The target was a DUF4327 domain-containing protein from Nostocales, and the sequence used may represent a single domain of it.

Target sequence: MIQQVIHPMVKLQRNVQSLVESNIIKPNDRIWKIALLYGDEWQHWKQELLDFGFSTQDPIGDLLAVEKWDDD

The site comprised target residues K46, L50, D51, F52 and D62 in helices, and G53, F54, S55, Q57, D58, V66 and K68 through D71 in loops. It thus combined aromatic and aliphatic side chains with several aspartates. The binder was a nanobody of 126 residues, numbered sequentially along the chain rather than by an antibody scheme.

Starting design: EVQLVESGGGLVQPGGSLRLSCAASGRISIRYAWAWFRQAPGQEREFVAGIRRIVSTTLYADSVRGRFTNSRDNSKNTLYLQMNSLRAEDTAVYYCAAGRFDAYGLRYPPENMAYWGQGTLVTVSS

Predicted starting complex, target first:
């Protein structure tokens, strides 16, 4: 593994994937449902998602489908 | 530096179809979106359709919703616009652009576009 540190967005993906696998949320749910689970930490994650071009109205499945968070 | 090249324009009768392509010379930033704009003579450039590189949801202008389909092929660095049920009002130069989606306004502002193609002419005439 060439990366020394896991990209912060990968950590978010893994946590959200776990919630989907546990049937707490569904891939067709909107991203804003994650806010209900993150409380005060949500403002940080919301800003990161917006910087990547996500809207809080996008489906969670689109977040989970991202394979790379770095340009090349 | 990324270059955008549109193709597929032409003359078509009302009710007809055309498929536009926009080829990029390299990968568009993961933080960017792709969009189609158009400009008729004497009009300002207007948004037609857009899709973000990282998110598959497409936004359409009301005037084209249900008639136009926007899609991308990331492996070919290509954006497509399938235009069906064409009307005289669709006559314009169509431009491909790439830049930042405004996630707060849910918009593709032309001022946020970093790259523009040279355009391809679509003429819808009986």

Nothing was tested at the bench: all structures and effects on binding were model predictions. Each variant was built from the baseline, the best design up to that point, and compared with it. Changed positions always refer to the binder.

The first variant changed R to V at position 31 (CDR1) and V to W at position 55 (CDR2), and computed binding went down. In the baseline, R31 lay against target F52, and V55 against target F54 and D62. The variant could not be placed reliably, so its contacts were unknown. Lost reach at 31 or excess bulk at 55 could have been responsible.

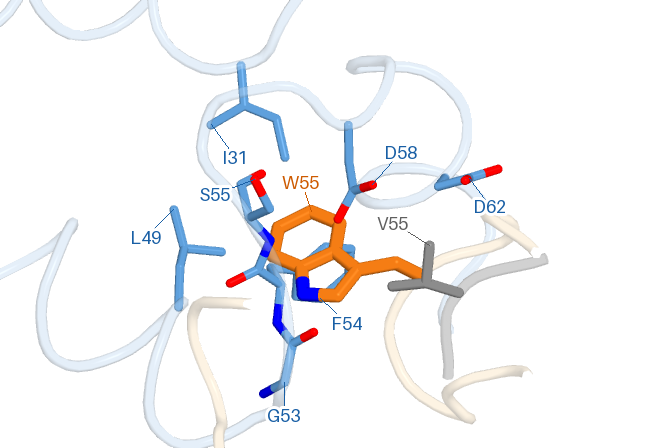
V to W at position 55, overlaid on the baseline pose near target F54, D58 and D62, with the old side chain gray, the new one orange and target residues blue. In every panel, a dashed line is a polar contact in that particular model; only those that persist from model to model count as bonds in the text.

With I to E at position 30 and R to W at position 31, both in CDR1, computed binding fell. I30 had rested against target F52, W69 and D71, and its backbone hydrogen-bonded to D71. No dependable pose emerged. Glutamate would put negative charge beside aromatic rings and an aspartate, a plausible mismatch, although the tryptophan may also have contributed.

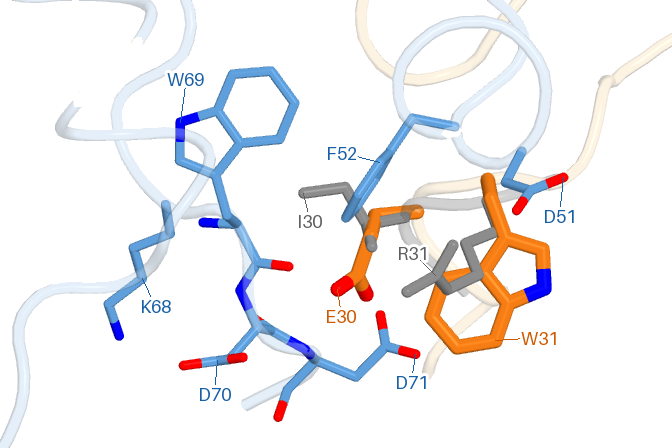
I to E at position 30 and R to W at position 31, overlaid on the baseline pose near target F52, W69 and D71.

Changing V to S at position 55 and T to N at position 57, both in CDR2, left computed binding about level. Serine lost valine's contact with target F54 and only grazed D62. Asparagine also grazed D62, whereas threonine had brushed target D58 and P59 as well. Elsewhere, binder F101 settled against target G53, while binder I30 lost its backbone hydrogen bond and binder I54 lost contact with target W69. Gains and losses may have offset each other, and the baseline was kept.

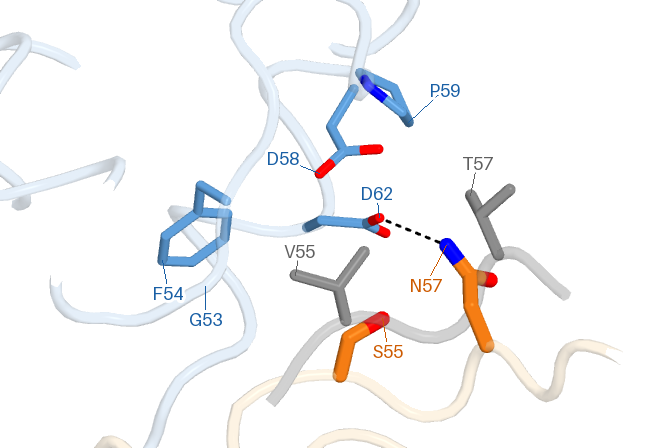
V to S at position 55 and T to N at position 57, with target F54, D58 and D62.

Computed binding dropped with R to H at position 52 (CDR2) and Y to W at position 104 (CDR3). Binder R52 had formed a salt bridge with target D58 and a hydrogen bond to the backbone of G53, while Y104 leaned on target L50. The new pose was uncertain. Histidine, shorter and mostly neutral, probably could not replace arginine, though the larger ring at 104 was not tested alone.

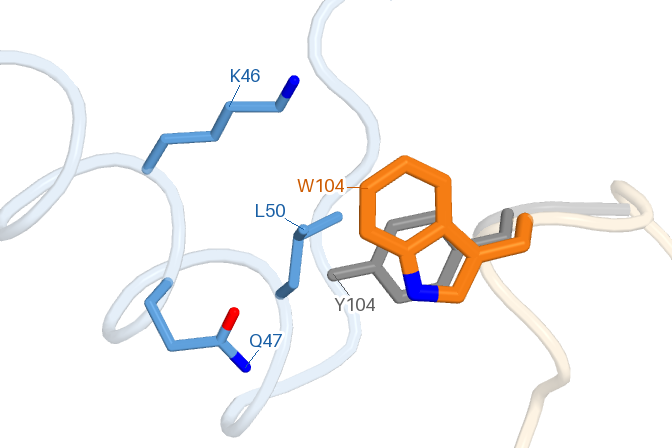
Y to W at position 104, overlaid on the baseline pose near target K46 and L50.

I to S at position 54 (CDR2), together with F to Y at position 101 (CDR3), lowered computed binding. Binder I54 had nestled among target F52, F54, V66 and W69, whereas F101 only skimmed target G53. The model found no convincing placement. A small polar serine would be expected to leave that hydrophobic cluster poorly covered.

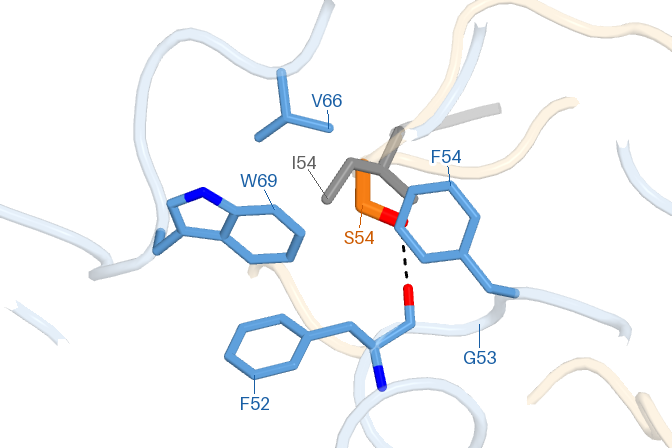
I to S at position 54, with target F52, F54, V66 and W69.

The next variant carried R to E at position 31 and F to T at position 101, and its computed binding decreased. The replaced side chains had met target F52 and, lightly, G53, and no trustworthy pose was obtained without them. Charge reversal near target D51 may have been repulsive, but its effect could not be separated from removal of the ring.

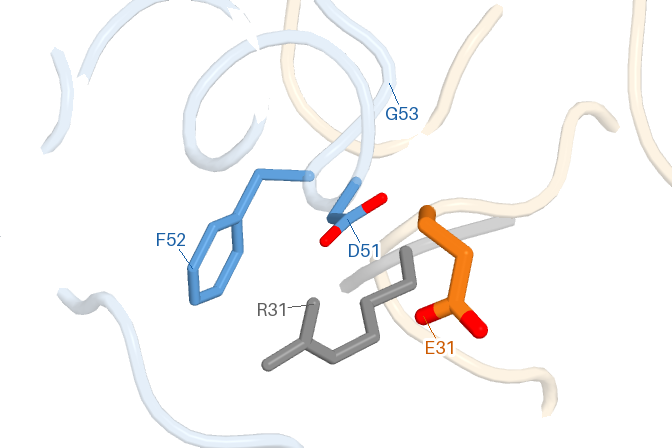
R to E at position 31, with target D51, F52 and G53.

For R to G at position 31 with F to S at position 101, computed binding also went down. The complex was again poorly defined. This pair introduced no negative charge, suggesting that simply removing side-chain surface next to target F52 and G53 was costly, or that the binder's loops needed these residues to keep their shape.

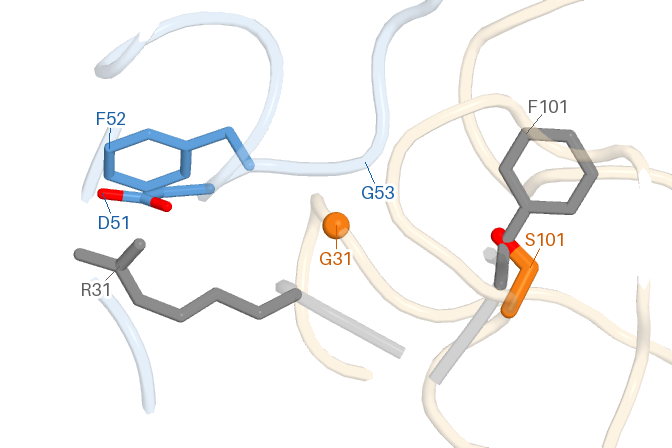
R to G at position 31 and F to S at position 101, with target D51, F52 and G53.

Combining R to I at position 52 with I to T at position 54 reduced computed binding. No reliable pose was available to inspect. Isoleucine cannot make arginine's salt bridge to target D58 or its side-chain hydrogen bond to G53, and threonine offers the aromatic cluster less nonpolar surface. Either loss might have sufficed.

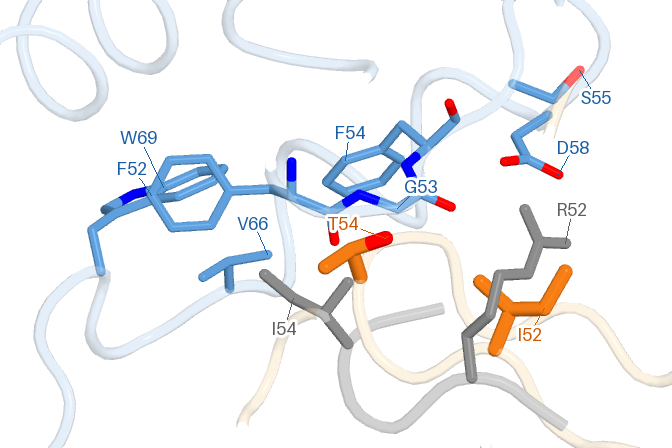
R to I at position 52 and I to T at position 54, overlaid on the baseline pose near target F52, F54, D58 and W69.

A variant with V to G at position 55 and L to G at position 106 (CDR3) showed a decline in computed binding. V55 had contacted target F54 and D62, and L106 had just reached target S55 and Q57. The variant's position on the target was unresolved. Since serine had been tolerated at binder position 55, added loop flexibility or the loss at 106 seemed likelier causes than the missing valine contact alone.

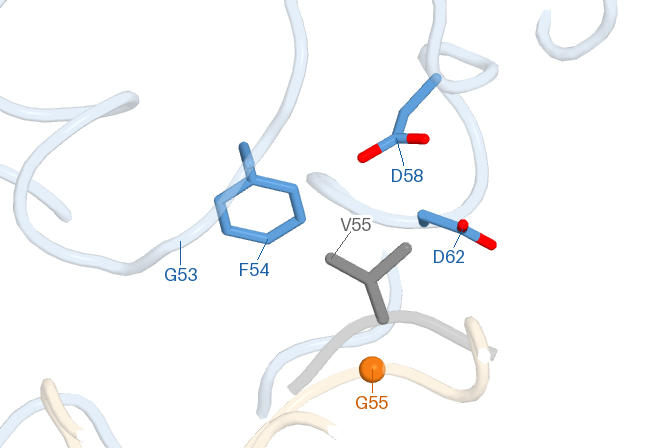
V to G at position 55, with target F54, D58 and D62.

With I to L at position 54 and L to R at position 106, computed binding went up. Leucine kept isoleucine's contacts with target F52, F54, V66 and W69. Arginine turned a marginal contact into a salt bridge with target D58, and both lay against and hydrogen-bonded to target S55. Binder F101 also closed onto target G53, and binder A103 onto target L50 and S55. The new polar contacts offered a plausible explanation, although neither change was isolated. Both entered the baseline.

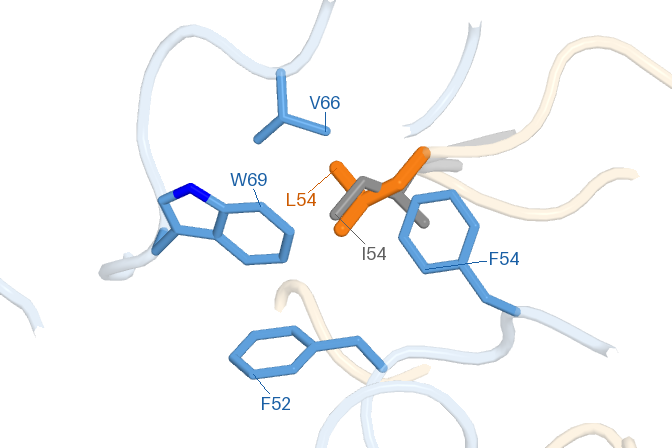
I to L at position 54, with target F52, F54, V66 and W69.

Computed binding rose with S to R at position 29 (CDR1) and Y to Q at position 104. In this baseline serine made only slight contact with target D71, and arginine did no more. Tyrosine had lain against target K46 and L50, which glutamine merely brushed. The contacts did not explain the gain, though extra positive charge might suit the acidic surface. Both changes were carried forward.

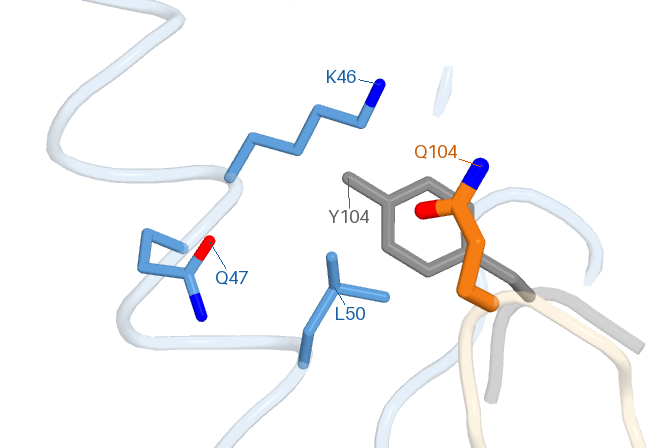
Y to Q at position 104, with target K46, Q47 and L50.

I to P at position 30 with R to S at position 31 sent computed binding sharply down. I30 had adjoined target W69 and D71, with a backbone hydrogen bond to D71, and R31 had covered target F52. No credible pose remained. Proline restricts the backbone and lacks an amide hydrogen, so it may have disrupted that bond, while serine would give up arginine's reach.

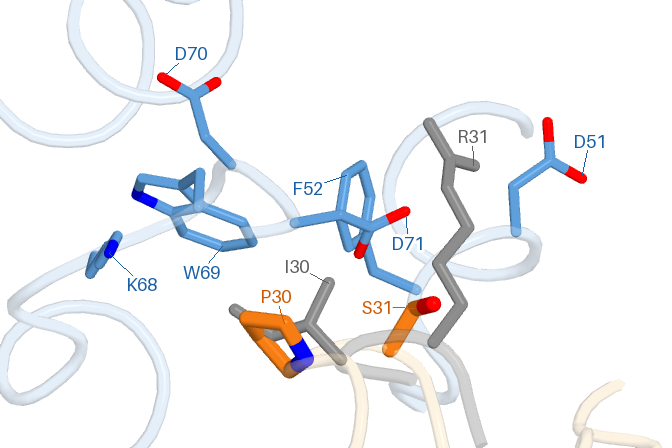
I to P at position 30 and R to S at position 31, with target F52, W69 and D71.

Changing R to K at position 31 and R to Q at position 53 (CDR2) raised computed binding. Lysine retained the contact with target F52 and added one with D51. Position 53 went from grazing target D71 to having no consistent contact. Unlike the earlier replacements at 31, lysine preserved a long, positively charged side chain, which may suit an aromatic ring next to an aspartate. Credit could not be divided, and the pair joined the baseline.

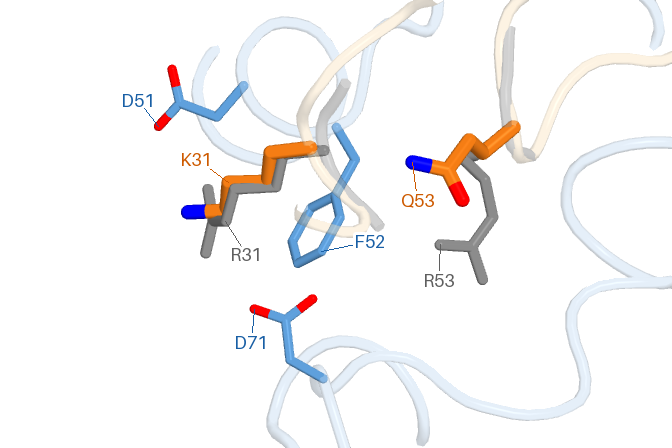
R to K at position 31 and R to Q at position 53, with target D51, F52 and D71.

R to K at position 27 (CDR1) plus I to Y at position 30 brought computed binding down. Lysine stayed against target D71 but lost arginine's hydrogen bond to that residue's backbone. Tyrosine kept the contacts of isoleucine and extended to target K68 and D70. The wider contact apparently did not compensate for the lost bond, or the ring itself fitted less well.

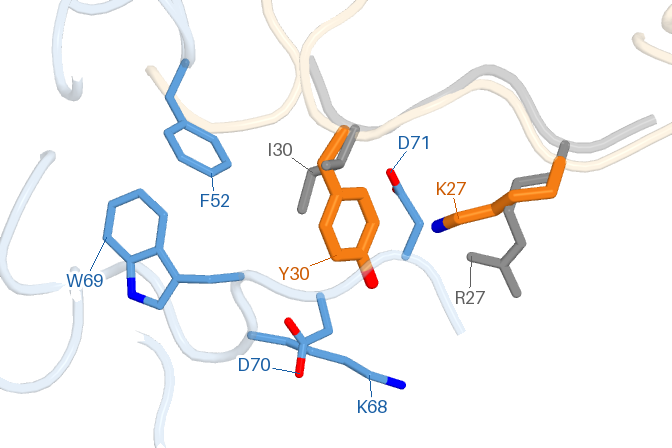
R to K at position 27 and I to Y at position 30, with target K68, W69, D70 and D71.

A large fall in computed binding followed R to S at position 29 and L to V at position 54. Position 29 remained in faint contact with target D71. Valine still met target F52, F54 and V66, but no longer W69. Binder I30 lost its backbone hydrogen bond to target D71, and binder S56 its hydrogen bonds to target D62, despite new contacts from binder K31 to D71 and binder V55 to D62. The shorter side chain may have shifted the interface, although the lost charge at 29 could also have mattered.

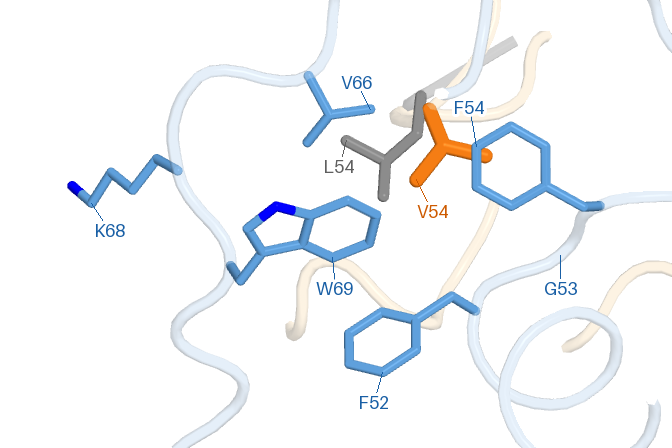
L to V at position 54, with target F52, F54, V66 and W69.

With R to N at position 27 and R to L at position 52, computed binding dropped steeply. These arginines had hydrogen-bonded to the target backbone at D71 and G53, respectively, and the latter also paired with target D58. The variant had no well-supported pose. Asparagine was probably too short to take over at 27, and leucine had neither charge nor a side-chain donor.

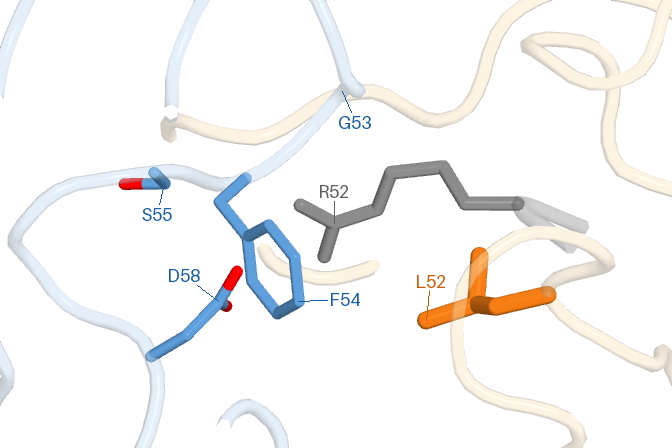
R to L at position 52, with target G53, S55 and D58.

R to G at position 100 (CDR3) and R to K at position 106 together cut computed binding markedly. R100 had hydrogen-bonded to the backbone of target D51, while R106 engaged target S55, Q57 and D58. The resulting placement was unreliable. Lysine kept the charge but has fewer hydrogen-bonding options, and glycine removed a side chain altogether, so this variant did not establish whether lysine alone would be tolerated.

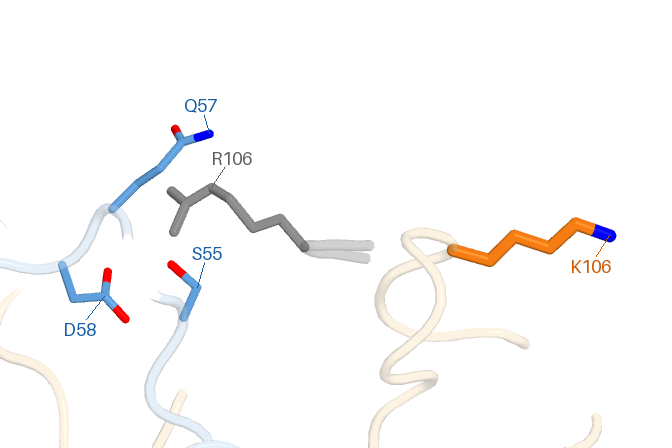
R to K at position 106, overlaid on the baseline pose near target S55, Q57 and D58.

Computed binding went far down with K to E at position 31 and R to P at position 52. Lysine had sat against target D51 and F52, and arginine had linked target G53 and D58. No pose could be trusted. Glutamate would likely be repelled by D51, while proline would abolish the salt bridge and might distort CDR2.

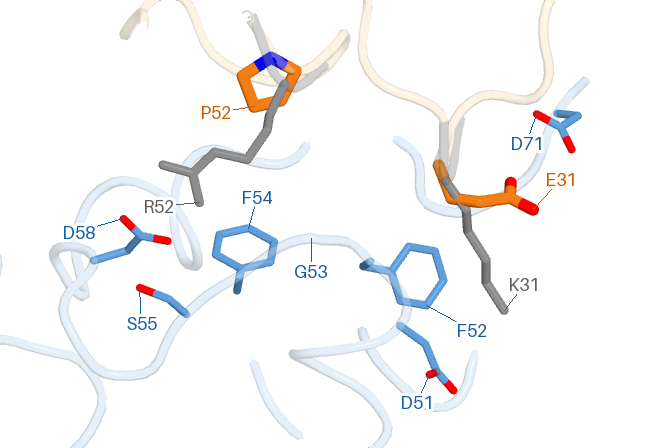
K to E at position 31 and R to P at position 52, overlaid on the baseline pose near target D51, F52, G53 and D58.

The best design overall was the baseline that combined S to R at position 29, R to K at position 31, R to Q at position 53, I to L at position 54, Y to Q at position 104 and L to R at position 106. Its computed binding was far above that of the start, and its predicted interface was moderately confident.

Final design: EVQLVESGGGLVQPGGSLRLSCAASGRIRIKYAWAWFRQAPGQEREFVAGIRQLVSTTLYADSVRGRFTNSRDNSKNTLYLQMNSLRAEDTAVYYCAAGRFDAQGRRYPPENMAYWGQGTLVTVSS

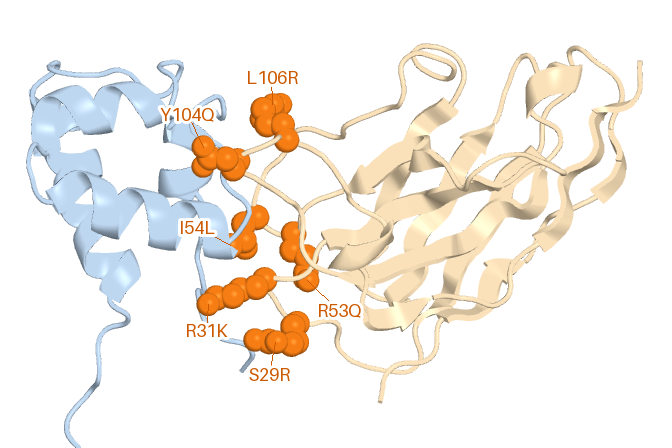
The whole final complex, with the target pale blue, the binder pale orange and side chains that differ from the start as orange spheres.

The predictions favored a hydrophobic center surrounded by basic side chains, although changes always came in pairs and single-position preferences remained inferences. At the center, binder position 54 suited leucine or isoleucine, large enough to span target F52, F54, V66 and W69. Arginines at binder positions 52 and 106 paired with target D58 and hydrogen-bonded to target G53 and S55, while those at 27 and 100 bonded to the target backbone at D71 and D51. Position 31 suited a long basic residue beside target D51 and F52. Binder I30 and S56 supplied hydrogen bonds to target D71 and D62, and binder F101 and A103 covered target G53 and L50. Positions 53, 55, 57 and 104 accepted neutral polar residues. The predictions disfavored acidic residues at 30 and 31, smaller or polar residues at 54, replacement of F101 or of the hydrogen-bonding arginines, and glycine or proline at the contact positions where they were tried.